# Side-chain replacements in a nanobody against a DUF2442 protein

The target was a bacterial DUF2442 domain-containing protein, possibly just one domain of it, and the binder was a 122-residue nanobody (VHH). The site lay across strands and loops of the target that mix aromatic, acidic and basic side chains.

Target sequence: MKIAQVTPRKDYSLLVVSEDGRSGAFDVRPYLTSPAFRALEDWNEFSRVRNGGYFIEWRCGADLCADTVEARWT

Starting nanobody: EVQLVESGGGVVQPGGSLRLSCAASGFTSSGGVMYWYRQAAGIERELIASISSGGNTHYADSVKGRFTISRDNSENTMYLQMNSLRAEDTGLYYCVKLYFDDDDDDPNKYVWGQGTLVTVSS

Here is the predicted structure of the unmutated complex.
């Protein structure tokens, strides 16, 4: 899946739009227990998210594959 | 000043191998997604491989199984191992990096290298 847009939400979900026009919400909260994602508990870090095309990447170095988003988004 | 410099291009016979390198300089951190694009004459640039800062990879179907992207964050360098090369792989290969900038309104800023030429000739 190639990502067209990523929008962070205050409930710690991401609104994701694919380039083929599908969209959904991806809950990041289950990942916050991982050391790589822990910095995202700070909203200022969570909101600093970028569209990497086939990845979602945060400034702090956390990343997710677009395939992971596609598998679990609602 | 941020800069990407590609190397390792050359002339090779079909079925051969080449390894491309991309040296990044002037960046304050090693993070950000890095990409390999290629451009054959008269065709738009094609994204062929990408790698996240954490090492996750994606490949175009045309190169999957033949090309391997990797990165060394301690050396701020990315590589493309190209095996089983075909005439269709001929083109100019570009290194590209997603750039994080705290002071810029553009959250998706990309830096491009000058390209390295790969020629696969029978």
């Amino acid at each position: 899946m190639k990502i067209a847009q990523v929008t962070p939400r205050k409930d710690y979900s991401l609104l994701v739009v694919s380039e083929d026009g599908r969209s959904g919400a991806f809950d990041v909260r289950p990942y916050l227990t991982s050391p790589a994602f822990r910095a995202l508990e700070d909203w200022n870090e969570f909101s600093r998210v970028r569209n990497g095309g086939y990845f979602i990447e945060w400034r702090c170095g956390a990343d997710l594959c677009a395939d992971t988003v596609e598998a679990r988004w609602t | 000043e941020v800069q990407l410099v590609e190397s390792g291009g050359g002339v090779v016979q079909p079925g051969g191998s080449l390894r491309l390198s991309c040296a990044a300089s002037g960046f304050t951190s090693s993070g950000g997604v890095m990409y390999w694009y290629r451009q054959a004459a008269g065709i738009e640039r094609e994204l062929i491989a990408s790698i996240s800062s954490g090492g996750n990879t994606h490949y175009a179907d045309s190169v999957k199984g033949r090309f391997t992207i990797s990165r060394d964050n301690s050396e701020n360098t990315m590589y493309l191992q190209m095996n089983s090369l075909r005439a269709e792989d001929t083109g100019l290969y570009y290194c590209v990096k997603l750039y994080f900038d705290d002071d810029d309104d553009d959250p998706n800023k990309y830096v491009w290298g000058q390209g390295t030429l790969v020629t696969v000739s029978s």

All structures and outcomes here came from computational prediction, and none was measured. Numbering is sequential along each chain and follows no antibody scheme.

In the starting model, the nanobody's CDR1 lay against target Gly52, Phe55 and Glu57. CDR2 covered target Tyr54, Phe55, Asp63 and Cys65, while CDR3 reached target Arg50, Trp58 and Arg59. Each variant was made from the best design so far, called the parent, and every replacement was in the nanobody.

## Variant 1: p.His58Tyr

His58 in CDR2 rested against target Tyr54. With tyrosine in its place, predicted affinity was lower, and the starting design remained the parent.

Tyr58 kept the packing and added a hydrogen bond to Tyr54, but binder Ser52 and Ser53 lost their hydrogen bonds to target Asp63 and Glu57. The larger ring may have unsettled CDR2, outweighing new contacts with Glu57 elsewhere.

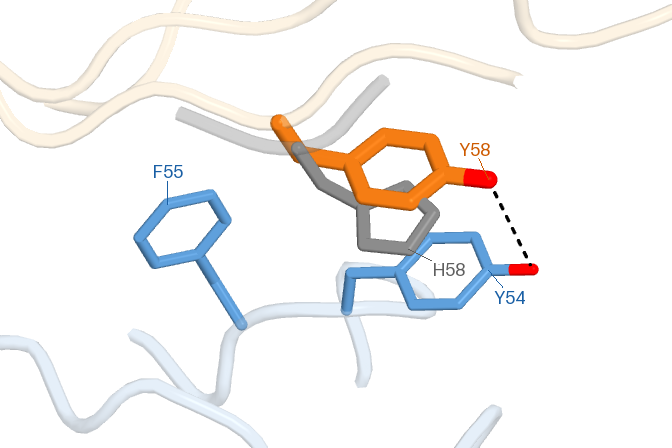
p.His58Tyr beside target Tyr54 and Phe55, with the old side chain in gray, the new one in orange and target residues in blue. The close-ups each come from a single predicted structure, whose polar contacts are dashed; a bond that most other predictions lack is treated as absent in the text.

## Variant 2: p.Gly31Ala + p.Ser50Tyr + p.Asn56Gly

Gly31 in CDR1 only grazed target Glu57. In CDR2, Ser50 and Asn56 both lay against target Phe55, and Asn56 also touched Cys65 and hydrogen-bonded to Asp63. This variant came out far behind in the prediction.

No reliable binding arrangement emerged. Crowding by tyrosine and loss of the asparagine amide were both plausible causes, but the replacements could not be judged separately.

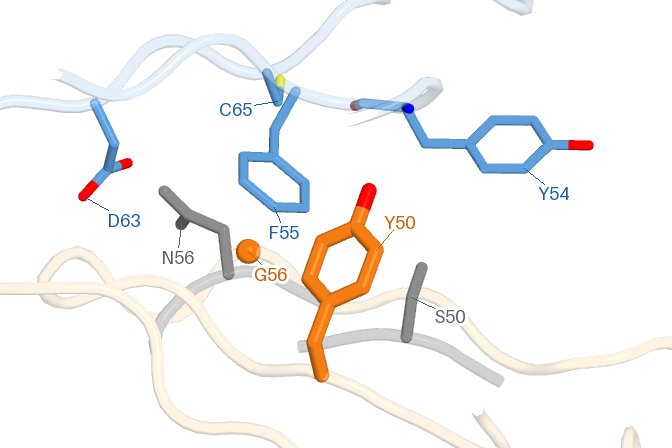
p.Ser50Tyr and p.Asn56Gly with target Tyr54, Phe55, Asp63 and Cys65.

## Variant 3: p.Gly31Thr

Gly31, with its marginal contact to target Glu57, was now replaced alone. Predicted affinity was higher, and this variant became the parent.

Thr31 hydrogen-bonded to the backbone of target Arg59 and packed against Gly61. A short side chain bearing a hydroxyl and a methyl probably suited this stretch of accessible backbone.

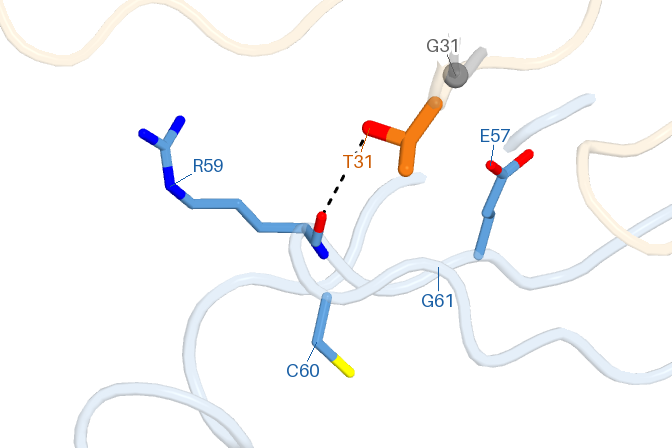
p.Gly31Thr with target Glu57, Arg59, Cys60 and Gly61.

## Variant 4: p.Ser52Glu + p.Thr57Trp

In CDR2, Ser52 sat against target Phe55 and Asp63 and hydrogen-bonded to the latter, while Thr57 hardly reached Phe55. The pair came out behind the parent in the prediction.

Glu52 put a negative charge next to Asp63, and Trp57 remained peripheral. The nanobody shifted, losing some CDR1 contacts and making others. Charge repulsion was the likelier cause, though it was not isolated.

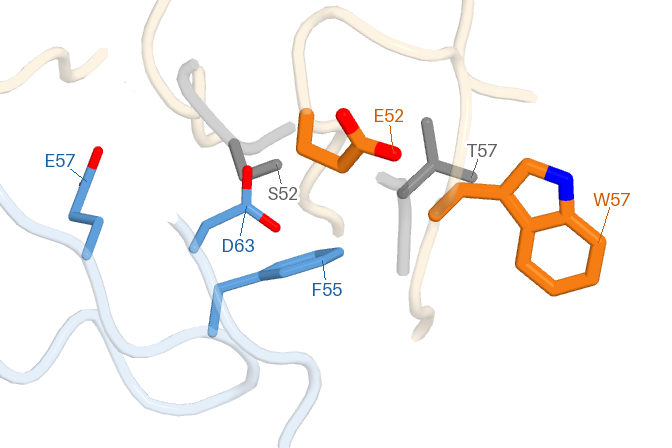
p.Ser52Glu and p.Thr57Trp with target Phe55, Glu57 and Asp63.

## Variant 5: p.Ser53Gly

Ser53 in CDR2 formed a hydrogen bond with target Glu57. Removing its side chain lowered predicted affinity.

Gly53 merely brushed target Glu57 and Asp63. The missing hydroxyl, perhaps together with a floppier loop, could account for the loss.

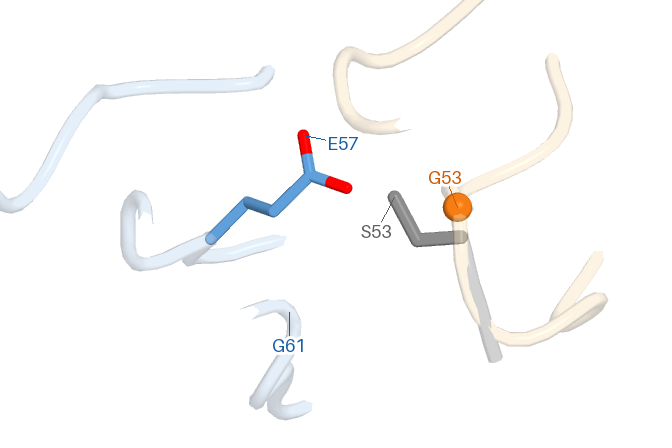
p.Ser53Gly with target Glu57 and Gly61.

## Variant 6: p.Phe100Trp

Phe100 in CDR3 nestled against target Arg50, Trp58 and Arg59. Tryptophan came out ahead in the prediction and was carried forward.

Trp100 contacted target Arg48, Arg50 and Arg59, and binder Pro107 also met Arg50. The broad, electron-rich indole ring is a good partner for arginine, which may explain its advantage on this basic patch.

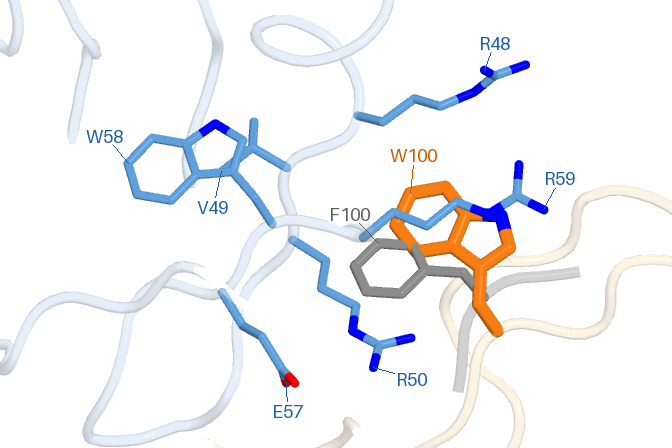
p.Phe100Trp with target Arg48, Arg50, Trp58, Arg59 and their neighbors.

## Variant 7: p.Val33Ala

Val33 in CDR1 leaned on target Phe55, and its backbone hydrogen-bonded to Glu57. Predicted affinity was lower with alanine, so valine stayed.

Ala33 retained both interactions, while neighboring Gly32 lost its backbone bond to target Glu57 and binder Ser53 gained one. The contacts gave no clear explanation, although alanine may have given up surface while offering nothing in return.

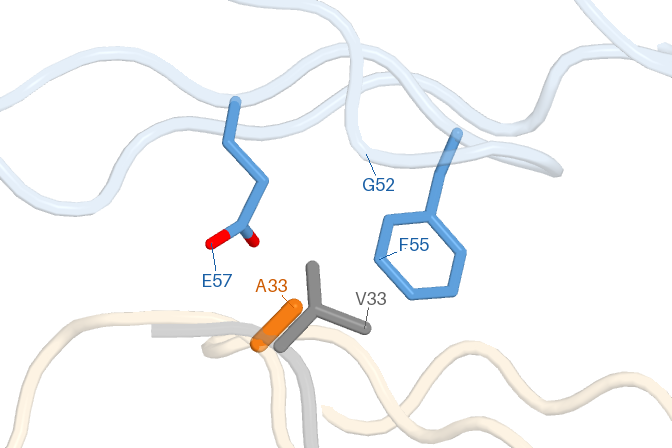
p.Val33Ala with target Gly52, Phe55 and Glu57.

## Variant 8: p.Asn56Arg

Asn56 lay across target Phe55 and Cys65 and hydrogen-bonded to Asp63. In the prediction, arginine finished behind the parent.

Arg56 preserved the packing and formed a salt bridge with Asp63, so the contacts alone did not explain the result. Possibly the cost of ordering and desolvating a long, charged side chain exceeded the gain.

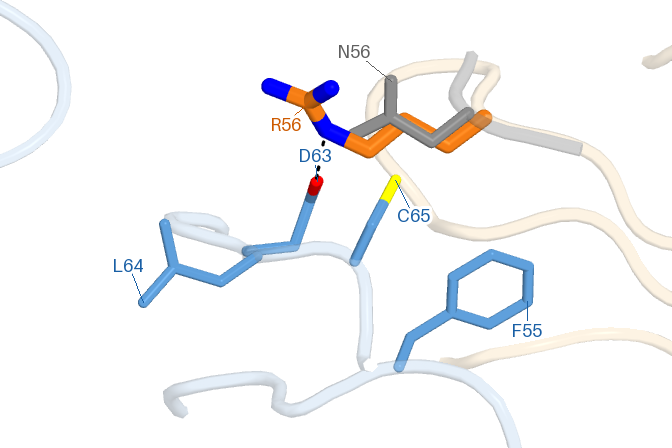
p.Asn56Arg with target Phe55, Asp63, Leu64 and Cys65.

## Variant 9: p.Tyr35Asn + p.Ser52Arg

Tyr35 in CDR1 hydrogen-bonded to the backbone of target Gly52, and binder Ser52 engaged target Phe55 and Asp63. Predicted affinity was far lower.

The nanobody could not be placed with confidence. Asparagine may have been too short to replace tyrosine, or arginine too bulky for the serine's space, or both.

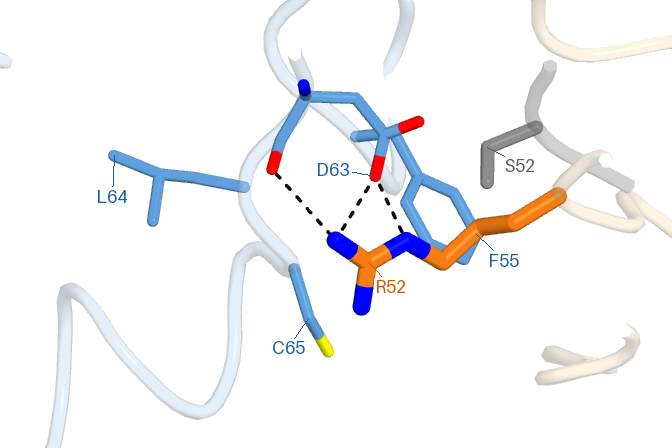
p.Ser52Arg with target Phe55, Asp63, Leu64 and Cys65.

## Variant 10: p.Gly54Ser + p.Leu98Arg

Gly54 in CDR2 made a backbone hydrogen bond to target Asp63, and Leu98 in CDR3 rested on target Arg50. Together the replacements came out ahead in the prediction, and both entered the parent.

Ser54 kept the backbone bond and added a side-chain bond to Asp63. Arg98 formed a salt bridge with target Glu57 and hydrogen-bonded to the Asn51 backbone, despite lying near the positive Arg50. Better pairing with the target's acidic residues probably outweighed that repulsion, but neither replacement could be credited alone.

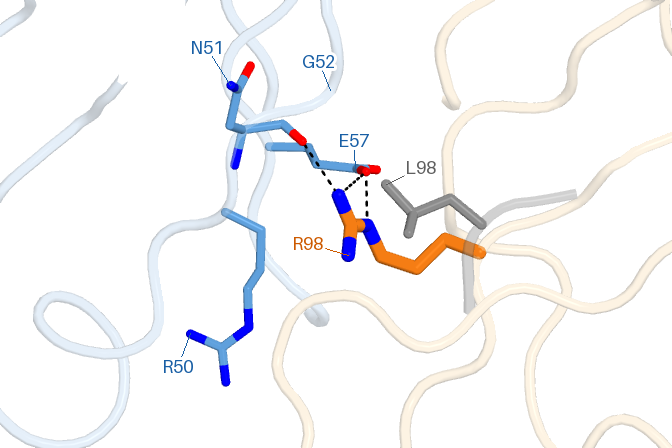
p.Leu98Arg with target Arg50, Asn51, Gly52 and Glu57.

## Variant 11: p.Val33Ser + p.Asp105Glu + p.Tyr110Arg

Val33 now packed against target Phe55 and Glu57 and still made its backbone bond to Glu57. In CDR3, Asp105 had no persistent target contact, and Tyr110 skimmed target Asn51. Predicted affinity was higher, and all three replacements were kept.

Ser33 traded the packing for a side-chain hydrogen bond to Glu57, something alanine could not have supplied. Glu105 stayed out of steady contact, and Arg110 only brushed target Asn51, Gly52 and Gly53. The new hydroxyl was the most visible explanation, though it was never tested alone.

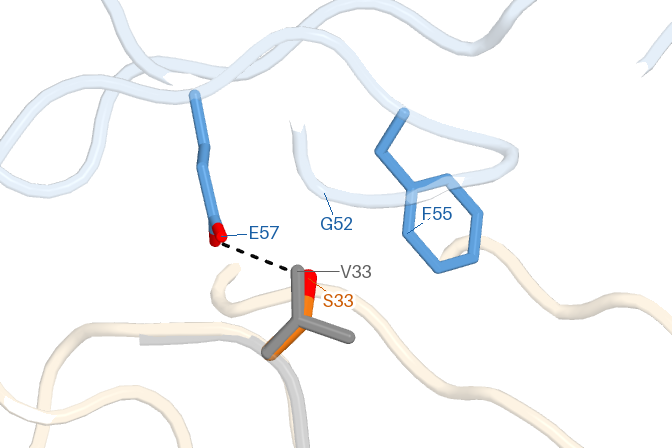
p.Val33Ser with target Gly52, Phe55 and Glu57.

## Variant 12: p.Ser50Trp + p.Ser52Val + p.Arg98His

Ser50 and Ser52 both touched target Phe55, Ser52 also bonded to Asp63, and Arg98 engaged target Arg50, Asn51 and Glu57. The prediction put this combination far behind the parent.

There was no dependable model of the complex to inspect. Added bulk at binder position 50, the lost hydroxyl at 52 and a shorter, mostly neutral residue at 98 could each have contributed.

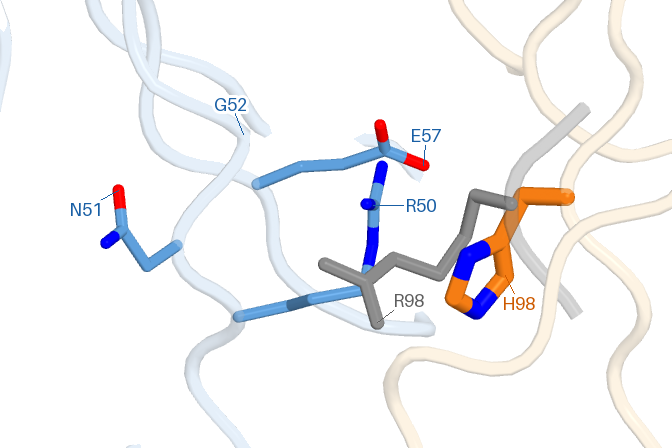
p.Arg98His with target Arg50, Asn51, Gly52 and Glu57.

## Variant 13: p.Ser52Gly

Ser52, still packed against target Phe55 and hydrogen-bonded to Asp63, was this time the only residue changed. Predicted affinity was much lower.

Glycine scarcely reached either partner. Farther away, binder Thr28 lost its hydrogen bond to target Arg59, framework Leu47 left Tyr54, and Arg98 lost its salt bridge to Glu57. This suggested that the serine helped seat the whole interface, consistent with the losses in every other variant that replaced it.

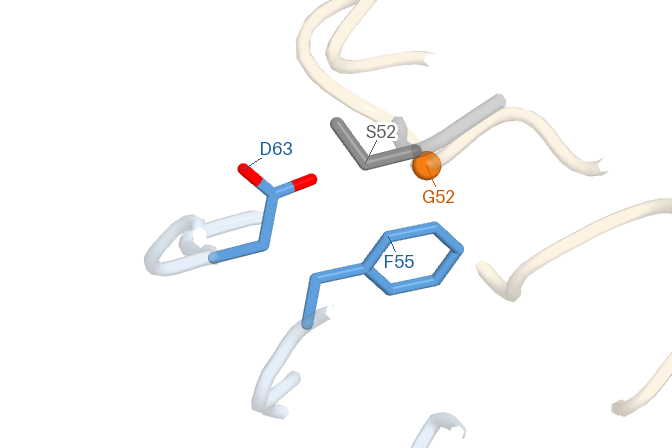
p.Ser52Gly with target Phe55 and Asp63.

## Variant 14: p.Asp104Gly

Asp104 in CDR3 formed salt bridges with target Arg48 and Arg50. Predicted affinity was essentially unchanged, and the parent was retained.

Gly104 made no lasting contact, while binder Thr31 gained packing against target Arg59. Salt bridges exposed to water often contribute little net energy, which may have been the case here.

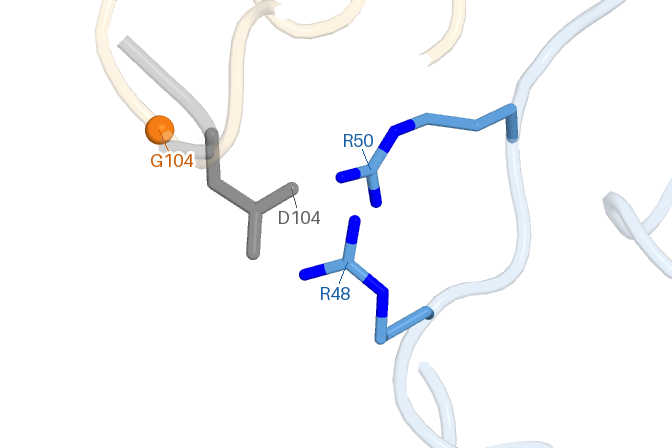
p.Asp104Gly with target Arg48 and Arg50.

## Variant 15: p.Ser53Ile + p.Arg110Pro

In this parent, Ser53 touched target Gly61 and made a backbone hydrogen bond to Asp63, while Arg110 skirted the target loop from Asn51 to Gly53. The variant came out behind in the prediction.

Ile53 kept the serine's contacts, and Pro110 had no steady ones. Binder Asp101 and Asp104 lost their bonds to target Arg48, and Thr28 lost its bond to Arg59. Proline may have reshaped CDR3, but an effect of isoleucine could not be excluded.

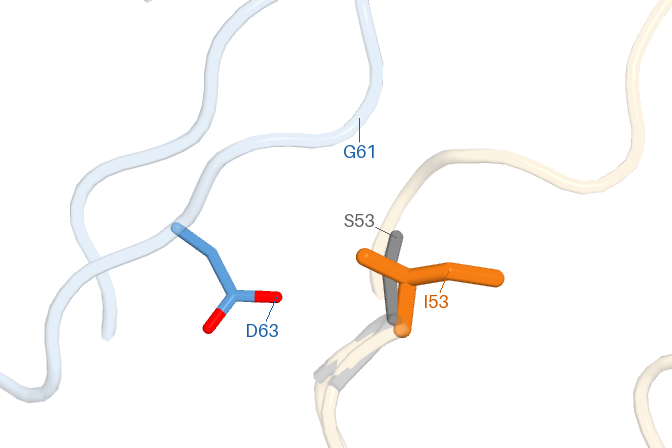
p.Ser53Ile with target Gly61 and Asp63.

## Variant 16: p.Arg98Leu + p.Arg110Tyr

Both replacements restored starting residues. Arg98 had paired with target Glu57, bonded to the Asn51 backbone and lain against Arg50, whereas Arg110 made only glancing contacts. Predicted affinity was far lower.

Leu98 kept just the Arg50 packing, Tyr110 grazed Asn51, and contacts were lost in all three CDRs. The missing polar interactions of Arg98 seemed the likeliest cause, although the two reversions were not separated.

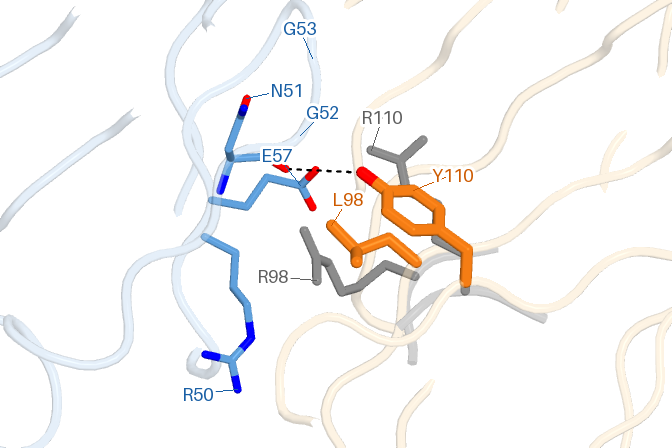
p.Arg98Leu and p.Arg110Tyr with target Arg50, Asn51, Gly52, Gly53 and Glu57.

## The final design and the target's preferences

The best design was variant 11, which came out far ahead of the start in the prediction and had a confidently modelled interface. It carried p.Gly31Thr + p.Val33Ser + p.Gly54Ser + p.Leu98Arg + p.Phe100Trp + p.Asp105Glu + p.Tyr110Arg.

Final nanobody: EVQLVESGGGVVQPGGSLRLSCAASGFTSSTGSMYWYRQAAGIERELIASISSSGNTHYADSVKGRFTISRDNSENTMYLQMNSLRAEDTGLYYCVKRYWDDDDEDPNKRVWGQGTLVTVSS

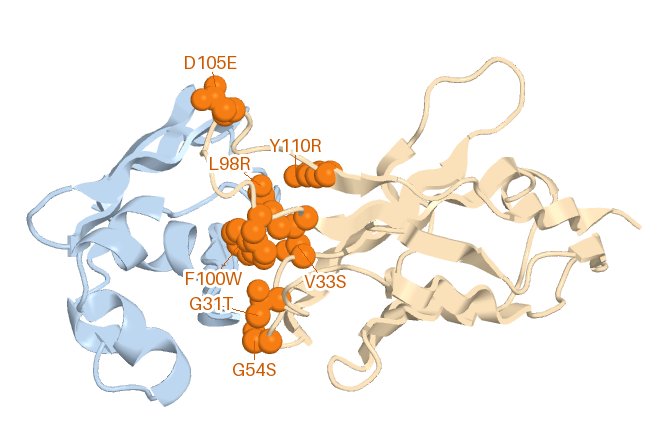
The final complex, with the target in pale blue, the nanobody in pale orange and side chains that differ from the start as orange spheres.

The predictions favored compact hydrogen-bonding side chains around target Phe55, Gly61 and Asp63. Binder Ser52 was the clearest case, and single replacements also supported Thr31, Ser53 and Asn56. Ser54 facing target Asp63, and Ser33 and Arg98 facing Glu57, were favored as parts of combinations. The target's arginine patch was better served by tryptophan than phenylalanine at binder position 100, while the charge at 104 appeared dispensable.

The predictions argued against replacing binder Ser52, shrinking 33 to alanine or 53 to glycine, and enlarging 56 to arginine or 58 to tyrosine. Large aromatics at 50, loss of Tyr35 or Arg98, and proline at 110 were also suspect, though seen only in combinations. Overall, they favored a CDR2 kept small and polar, hydrogen-bond donors and a positive charge at target Glu57, and a broad aromatic ring against the target's arginines.